# Mutations in a nanobody modelled against the bacterial ribonuclease P protein component

The surface covered by the starting nanobody (VHH) consisted mainly of loops of the bacterial ribonuclease P protein component, where proline, glycine and exposed backbone lay beside lysine side chains. All structures and outcomes described here were computed, and no binding was measured.

Target sequence: MNTENEAEDRRLRRTERLLDGRDYRRVSRKGRRLTSRGFVMLVSPSRETETEQGPQAARLGMSASRRVGNAVTRNRVKRQIREWYRAEKHIIPGGKDYVLIVRRPAAGMSSGEIRQMLSRLIDQMSAKSQAGAVSRR

Starting binder sequence: EVQLVESGGGLVQTGDSLRLSCAASGSTLSFHVMAWFRQAPGKQRELVARVSLDGDTTYADFAKVRFTISRDTAKQTVYLQMSSLRPEDTAVYYCAVRNRNSVYWGQGTQVTVSS

Predicted starting complex, target first:
Amino acid sequence: MNTENEAEDRRLRRTERLLDGRDYRRVSRKGRRLTSRGFVMLVSPSRETETEQGPQAARLGMSASRRVGNAVTRNRVKRQIREWYRAEKHIIPGGKDYVLIVRRPAAGMSSGEIRQMLSRLIDQMSAKSQAGAVSRR
Amino acid sequence: EVQLVESGGGLVQTGDSLRLSCAASGSTLSFHVMAWFRQAPGKQRELVARVSLDGDTTYADFAKVRFTISRDTAKQTVYLQMSSLRPEDTAVYYCAVRNRNSVYWGQGTQVTVSS
Repeated sequence: MNTENEAEDRRLRRTERLLDGRDYRRVSRKGRRLTSRGFVMLVSPSRETETEQGPQAARLGMSASRRVGNAVTRNRVKRQIREWYRAEKHIIPGGKDYVLIVRRPAAGMSSGEIRQMLSRLIDQMSAKSQAGAVSRR
Repeated sequence: EVQLVESGGGLVQTGDSLRLSCAASGSTLSFHVMAWFRQAPGKQRELVARVSLDGDTTYADFAKVRFTISRDTAKQTVYLQMSSLRPEDTAVYYCAVRNRNSVYWGQGTQVTVSS
């Protein structure tokens, strides 16, 4: 099944996922670091786009080590991240690869707290807009 | 329904500058990324520069020193300031924008740089 029919609301599309280990390593080693309670987000520009595809969509990878909690806990937090990412699609900059690292404090957070902490990461990105970029709201 | 209108291309001499503009209409939401691509005769279309919604920019190696991309999100317009133009910059320049799911392309504007 080369093209998966994803349910329109719950899973990230393949084009929105950071799947290649080389991309994970690149973003993790060279990416800009943003932090909030329970999360670290590493951000790097997408690799150069091929001609017919145009400017690239944002791609998201997630990492949650066993130190965060058991598999049930890690999967719950990852699901909340995916739901947040889908819900905030209009404010998440494209042309970038994102690696979201879950830290232990996230394990005890409610769904609302998780979304709040993730949104604070995006707010940190917007603080750079004064360098001549157009602000978004 | 999204439409892109490019302008600013033309015939110039080596060393000249040009400013390309691209205005997008037909969407009330801001685009996640806006970009310029170019295609010289017989070559594949290649990225020149892109600017993300947060203002971060990325340039192809050939463009890093000589070109500047910027956007005006309120006007949904993206610009490419090209300086120190060379004959190898001769190409059709295309504006491209992306929302989450879709990429939209302009019709292209010709830039010709004579020796």

Residues were numbered sequentially along each chain, without an antibody numbering scheme. Initially, binder V33, A35, F37, A96 and R98 surrounded target P55, while CDR1 and CDR2 followed the target segment from K89 to K96. Each variant was made from, and compared with, the best design at that point, termed the current lead.

(1) H32Q altered a CDR1 histidine that contacted target K89 and H90 and hydrogen-bonded to the backbone of K89 and G94. For this variant, the predicted strength of binding grew, and it became the current lead. Glutamine kept those contacts and added a hydrogen bond to the target I92 backbone, suggesting that its flexible amide suited the loop's exposed peptide groups.

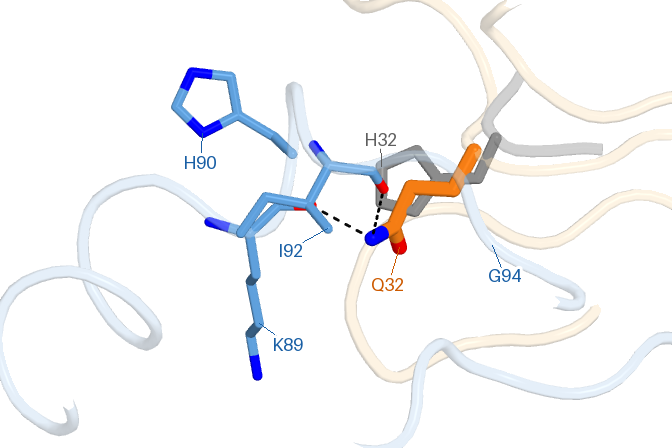
H32Q beside target K89, H90, I92 and G94, with the old side chain gray, the new one orange and target residues blue. Only one of the repeated predictions is pictured each time, with dashes for its possible hydrogen bonds; some don't hold up in repeat predictions, and the text doesn't count them.

(2) R98K replaced a CDR3 arginine that hydrogen-bonded to the backbone of target P55 and lay against Q56 and A57. The variant's computed affinity came out far behind that of the current lead. Lysine touched P55 and A57 but lacked the hydrogen bond, so positive charge alone was probably no substitute for arginine's reach and bonding geometry.

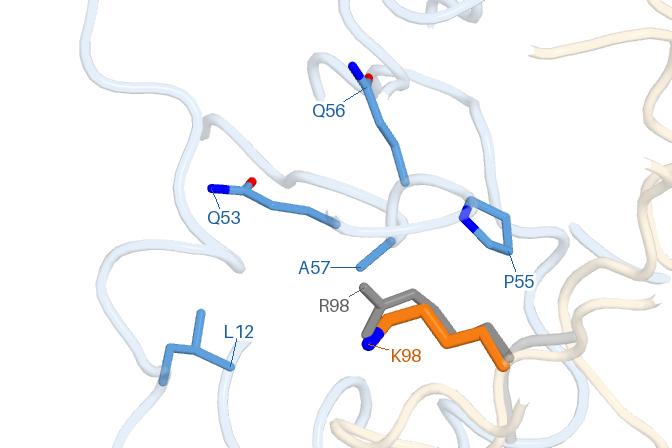
R98K with target Q53, P55, Q56 and A57.

(3) A96W/V103T changed CDR3 at A96, which rested on target P55, and V103, which grazed Q53, G54 and P55. With both in place, the binder was expected to bind far worse. No reliable arrangement of the complex emerged. Tryptophan may have crowded P55, although its effect was not separated from that of threonine.

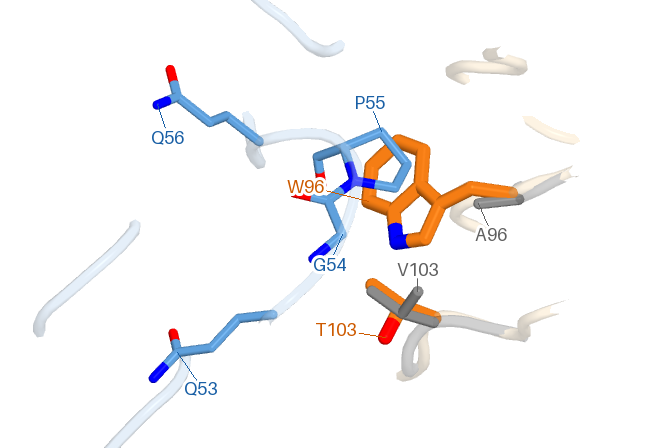
A96W/V103T laid onto the earlier design's pose, with target Q53 to Q56.

(4) R98E reversed the charge of the CDR3 arginine that engaged target P55, Q56 and A57. Owing to this mutation, the modelled complex weakened greatly. The binder could not be placed with confidence, possibly because a carboxylate could not replace arginine as a hydrogen-bond donor to the target backbone.

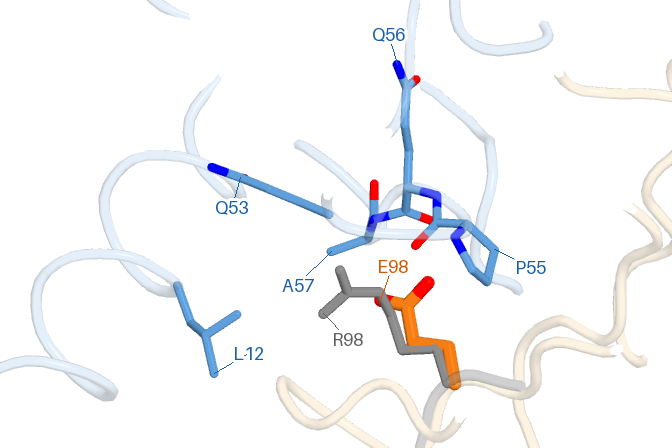
R98E superimposed on the earlier design's pose, with target P55, Q56 and A57.

(5) D54E lengthened a CDR2 aspartate that touched target P93 and formed a salt bridge with K96. The mutation sharply weakened predicted binding. No dependable pose was obtained despite the conserved charge, which suggested that the exact placement of the carboxylate mattered.

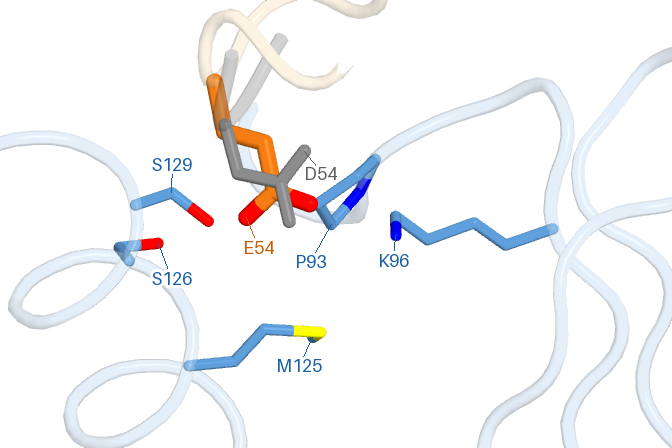
D54E with target P93, K96 and M125.

(6) L53A shortened a CDR2 leucine lying against target I91 and P93. The predicted strength of binding persisted at about the same level, and the current lead was retained. Alanine touched only P93, while binder Q32 gained a backbone hydrogen bond to target A58 and binder R50 lost one to target S46. The I91 contact appeared either dispensable or offset by adjustments elsewhere.

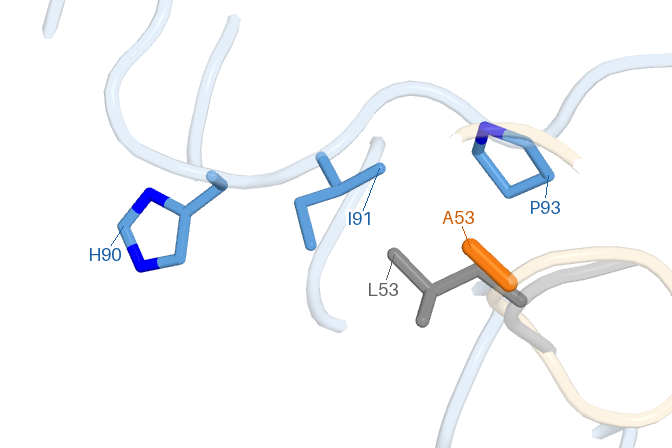
L53A with target H90, I91 and P93.

(7) D56G/Y59A trimmed CDR2 at D56, which formed a salt bridge with target K96, and Y59, which only brushed target E48. The computed affinity came out ahead, and both mutations joined H32Q in the current lead. G56 made no lasting contact, and A59 remained marginal. Elsewhere, binder R98 gained a hydrogen bond to the target Q53 backbone, and binder R100 gained a salt bridge with target E16 and contact with R86. The binder may have settled differently, but neither mutation could be credited alone.

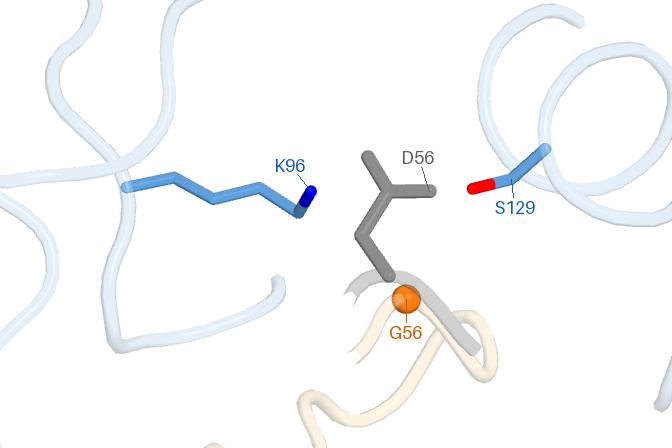
D56G with target K96 and S129.

(8) Q32D replaced the CDR1 glutamine that hydrogen-bonded to the backbone of target K89 and I92. With aspartate in place, the binder was predicted to bind worse. D32 lay against target P93 and G94 and kept the main-chain bond to G94, but the bonds to K89 and I92 disappeared. Its side chain was shorter and lacked a donor, which probably explained the loss.

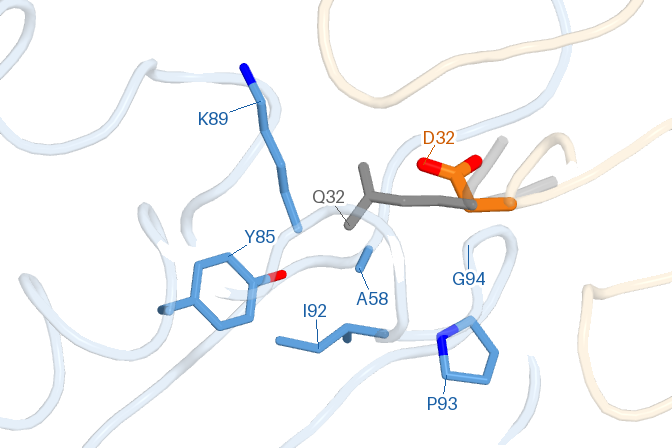
Q32D with target K89, I92, P93 and G94.

(9) S52H enlarged a CDR2 serine that hydrogen-bonded to the backbone of target G94. As a result, the modelled complex weakened. Histidine kept that bond and reached target G95 and K96, but binder R50 lost its packing against target E50 and G95. The ring may have gained its contacts at this neighbour's expense.

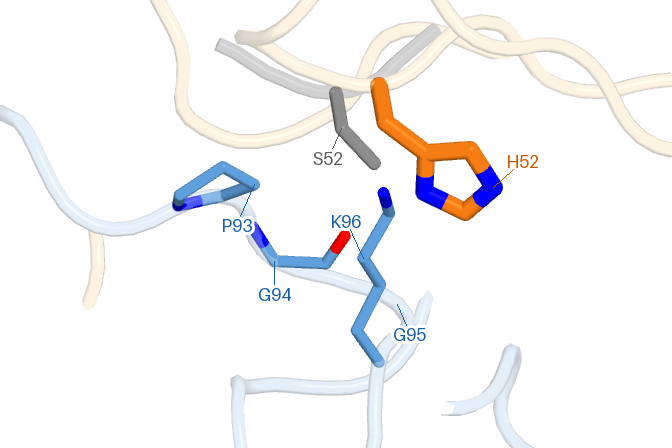
S52H with target P93 to K96.

(10) S52D/N101F changed the same G94-bonded serine together with CDR3 N101, which touched target R13 and hydrogen-bonded to T15. The pair greatly weakened predicted binding. No convincing pose remained. Either substitution could have removed a useful hydrogen-bond donor, and their contributions were unresolved.

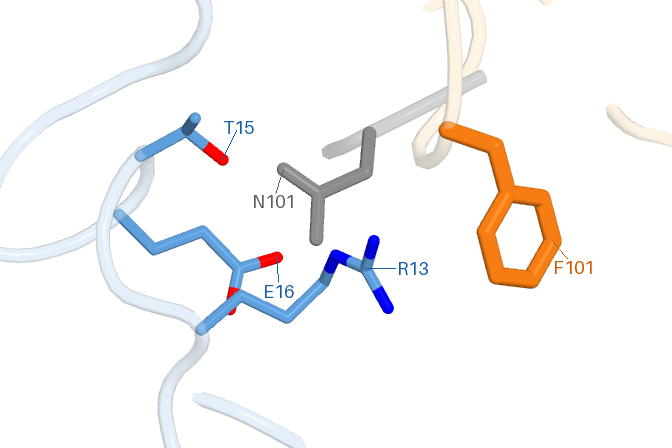
N101F with target R13, T15 and E16.

(11) R98L put a hydrophobic residue in place of the CDR3 arginine, which by then hydrogen-bonded to the backbone of target Q53 and P55. For this variant, the computed strength of binding shrank. The binder adopted another pose, with L98 against target I91, consistent with arginine's hydrogen bonds having helped to fix the original orientation.

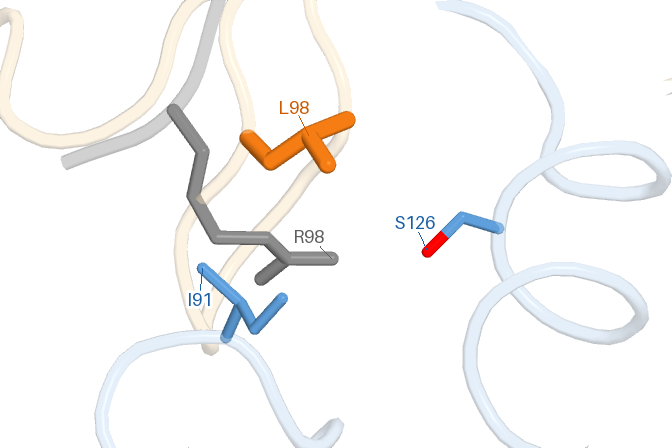
R98L with target I91 and S126, the old binder laid onto the new pose.

(12) T58F/R98Y introduced aromatic rings at CDR2 T58, which contacted target E48, and at the arginine bonded to target Q53 and P55. Predicted affinity fell behind that of the current lead. The pose again changed: F58 met target Q116 and S119, while Y98 touched I91 and hydrogen-bonded to S126. Loss of arginine was a plausible cause, although T58F may have contributed.

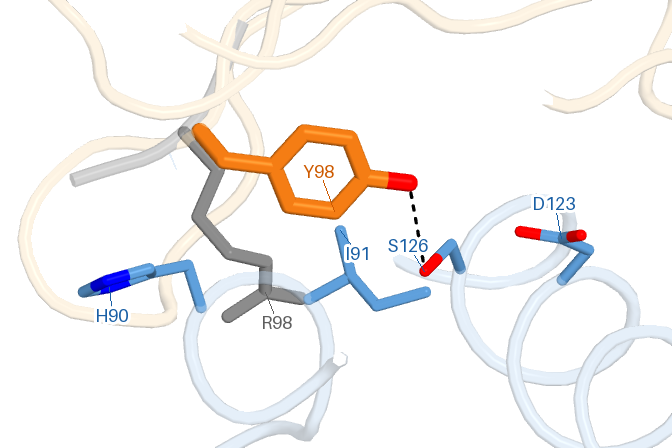
R98Y with target H90, I91, D123 and S126, the old binder superimposed on the new pose.

(13) G56Q/V103K altered a CDR2 glycine without stable target contacts and a CDR3 valine that skimmed target Q53 to P55. With these mutations, the binder was expected to bind much worse. Q56 hydrogen-bonded to target K96, and K103 to the target Q53 backbone, while binder Q32, A35 and F37 lost packing against target K89, P55 and E50, respectively. These exchanges did not clearly explain so large a decline.

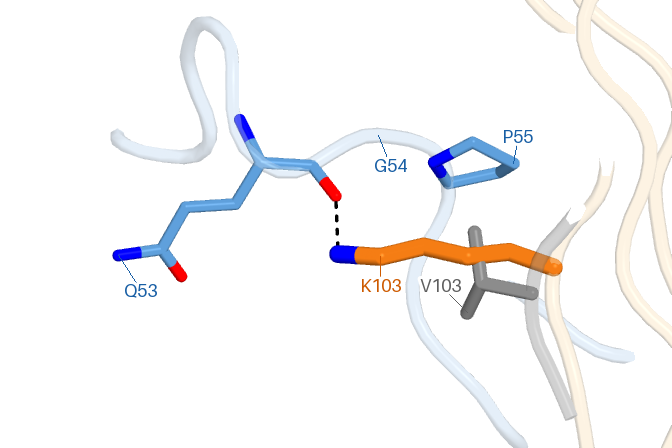
V103K with target Q53, G54 and P55.

(14) R50Y replaced a CDR2 arginine that formed a salt bridge with target E50 and hydrogen-bonded to the backbone of S46 and G95. Owing to the substitution, the predicted complex weakened. Tyrosine retained only the G95 interactions, and binder F37 and L47 also lost packing against E50. Arginine had probably helped to hold this acidic loop against the framework.

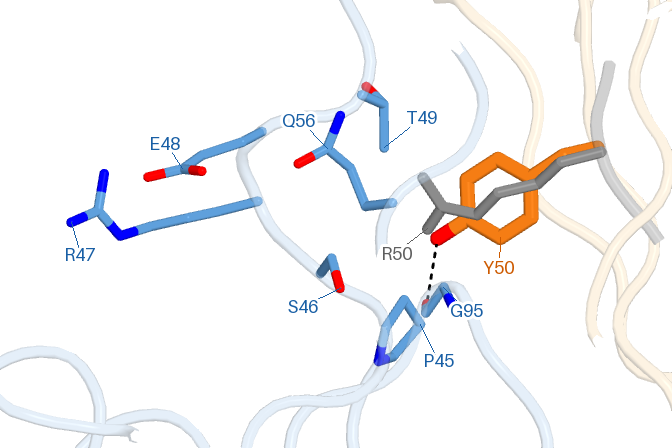
R50Y with target S46, R47, E48 and G95.

(15) T58S/R100G shortened CDR2 T58, which touched target E48, and removed the side chain of CDR3 R100. That arginine formed a salt bridge with target E16, hydrogen-bonded to the backbone of D9 and R11, and lay against R86 and K89. The pair strengthened predicted binding and was carried into the current lead. S58 still touched E48, G100 had no persistent partner, and binder S30 and Q32 gained hydrogen bonds to the target H90 backbone, with Q32 giving up those to K89 and I92. Removing a positive charge near target R86 and K89 may have helped, but neither mutation was tested alone.

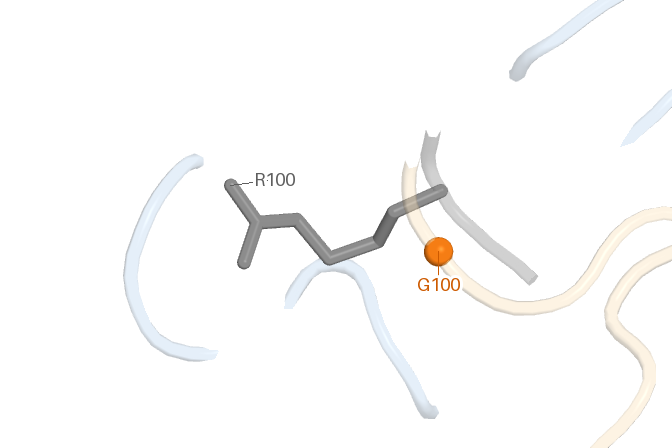
R100G with the old binder laid onto the new pose and no target residue close enough to draw.

(16) R50Y/A59K changed CDR2 at R50, then paired with target E50 and bonded to the backbone of S46, R47 and G95, and at A59, which scarcely reached target E48. The modelled strength of binding shrank. Y50 kept the S46 and G95 bonds but lacked the R47 bond and the salt bridge, and K59 stayed peripheral. The added lysine apparently could not replace a charge positioned at E50.

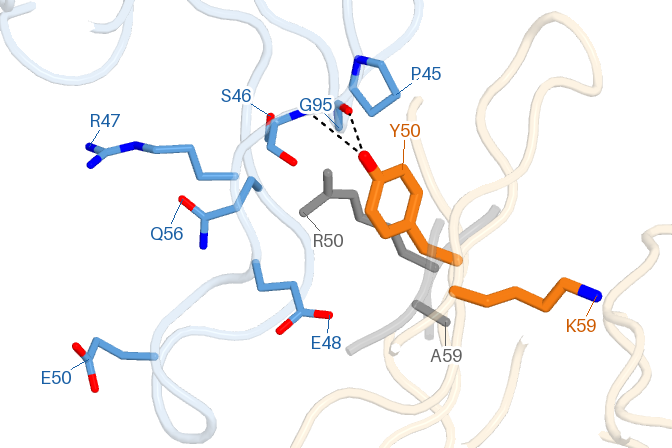
R50Y/A59K with target S46, R47, E48, E50 and G95.

(17) D54N/A59Y neutralised the CDR2 aspartate that paired with target K96 and touched P93 and M125, and enlarged the alanine near target E48. Computed affinity came out far behind that of the current lead. N54 kept the P93 contact and hydrogen-bonded to the M125 backbone but formed no salt bridge, while Y59 made no sustained contact. Binder Q44 and L47 also lost interactions with target E50 to E52. The missing charge was a likely contributor, though it was not isolated.

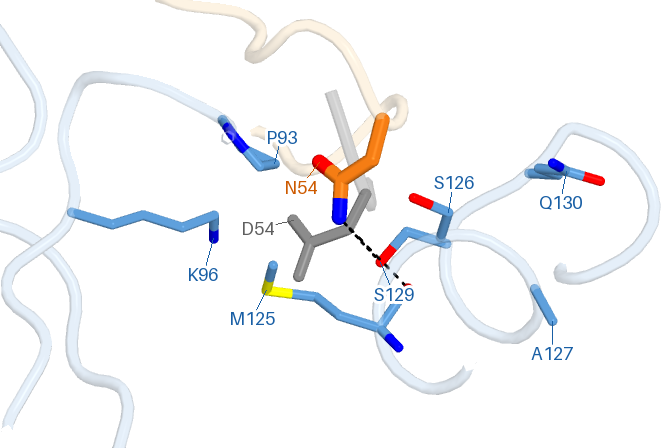
D54N with target P93, K96 and M125.

The best design overall was variant 15, carrying H32Q/D56G/T58S/Y59A/R100G. It was predicted to bind far better than the starting nanobody, and its interface was modelled with confidence.

Final binder sequence: EVQLVESGGGLVQTGDSLRLSCAASGSTLSFQVMAWFRQAPGKQRELVARVSLDGGTSAADFAKVRFTISRDTAKQTVYLQMSSLRPEDTAVYYCAVRNGNSVYWGQGTQVTVSS

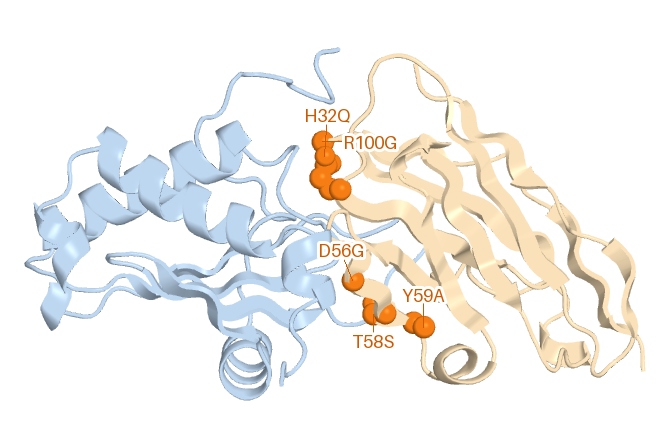
The whole final complex, with the target pale blue, the binder pale orange and side chains that differ from the start as orange spheres.

Taken together, the predictions favored a binder that hydrogen-bonded to the target's exposed loop backbone and placed its charges precisely. The preferred binder residues were glutamine at position 32 for the loop around target H90, arginine at 98 for the P55 backbone, arginine at 50 for E50 and nearby backbone, and aspartate at 54 for K96. A small serine at binder position 52 suited target G94. Binder V33, A35, F37 and A96 supplied a nonpolar seat for target P55, and framework residues Q44, R45, L47, K64 and W105 extended the interface along target E48 to G54, although none of these was varied alone.

The predictions tolerated alanine at binder position 53 and favored small residues at 56, 58, 59 and 100, the latter group on the evidence of paired mutations only. They disfavored every tested replacement of R98, R50, D54 or S52, even those that conserved charge, as well as aspartate at 32 and the pairs A96W/V103T and G56Q/V103K. Larger side chains that added local contacts brought no predicted benefit when established contacts with the target loops were lost.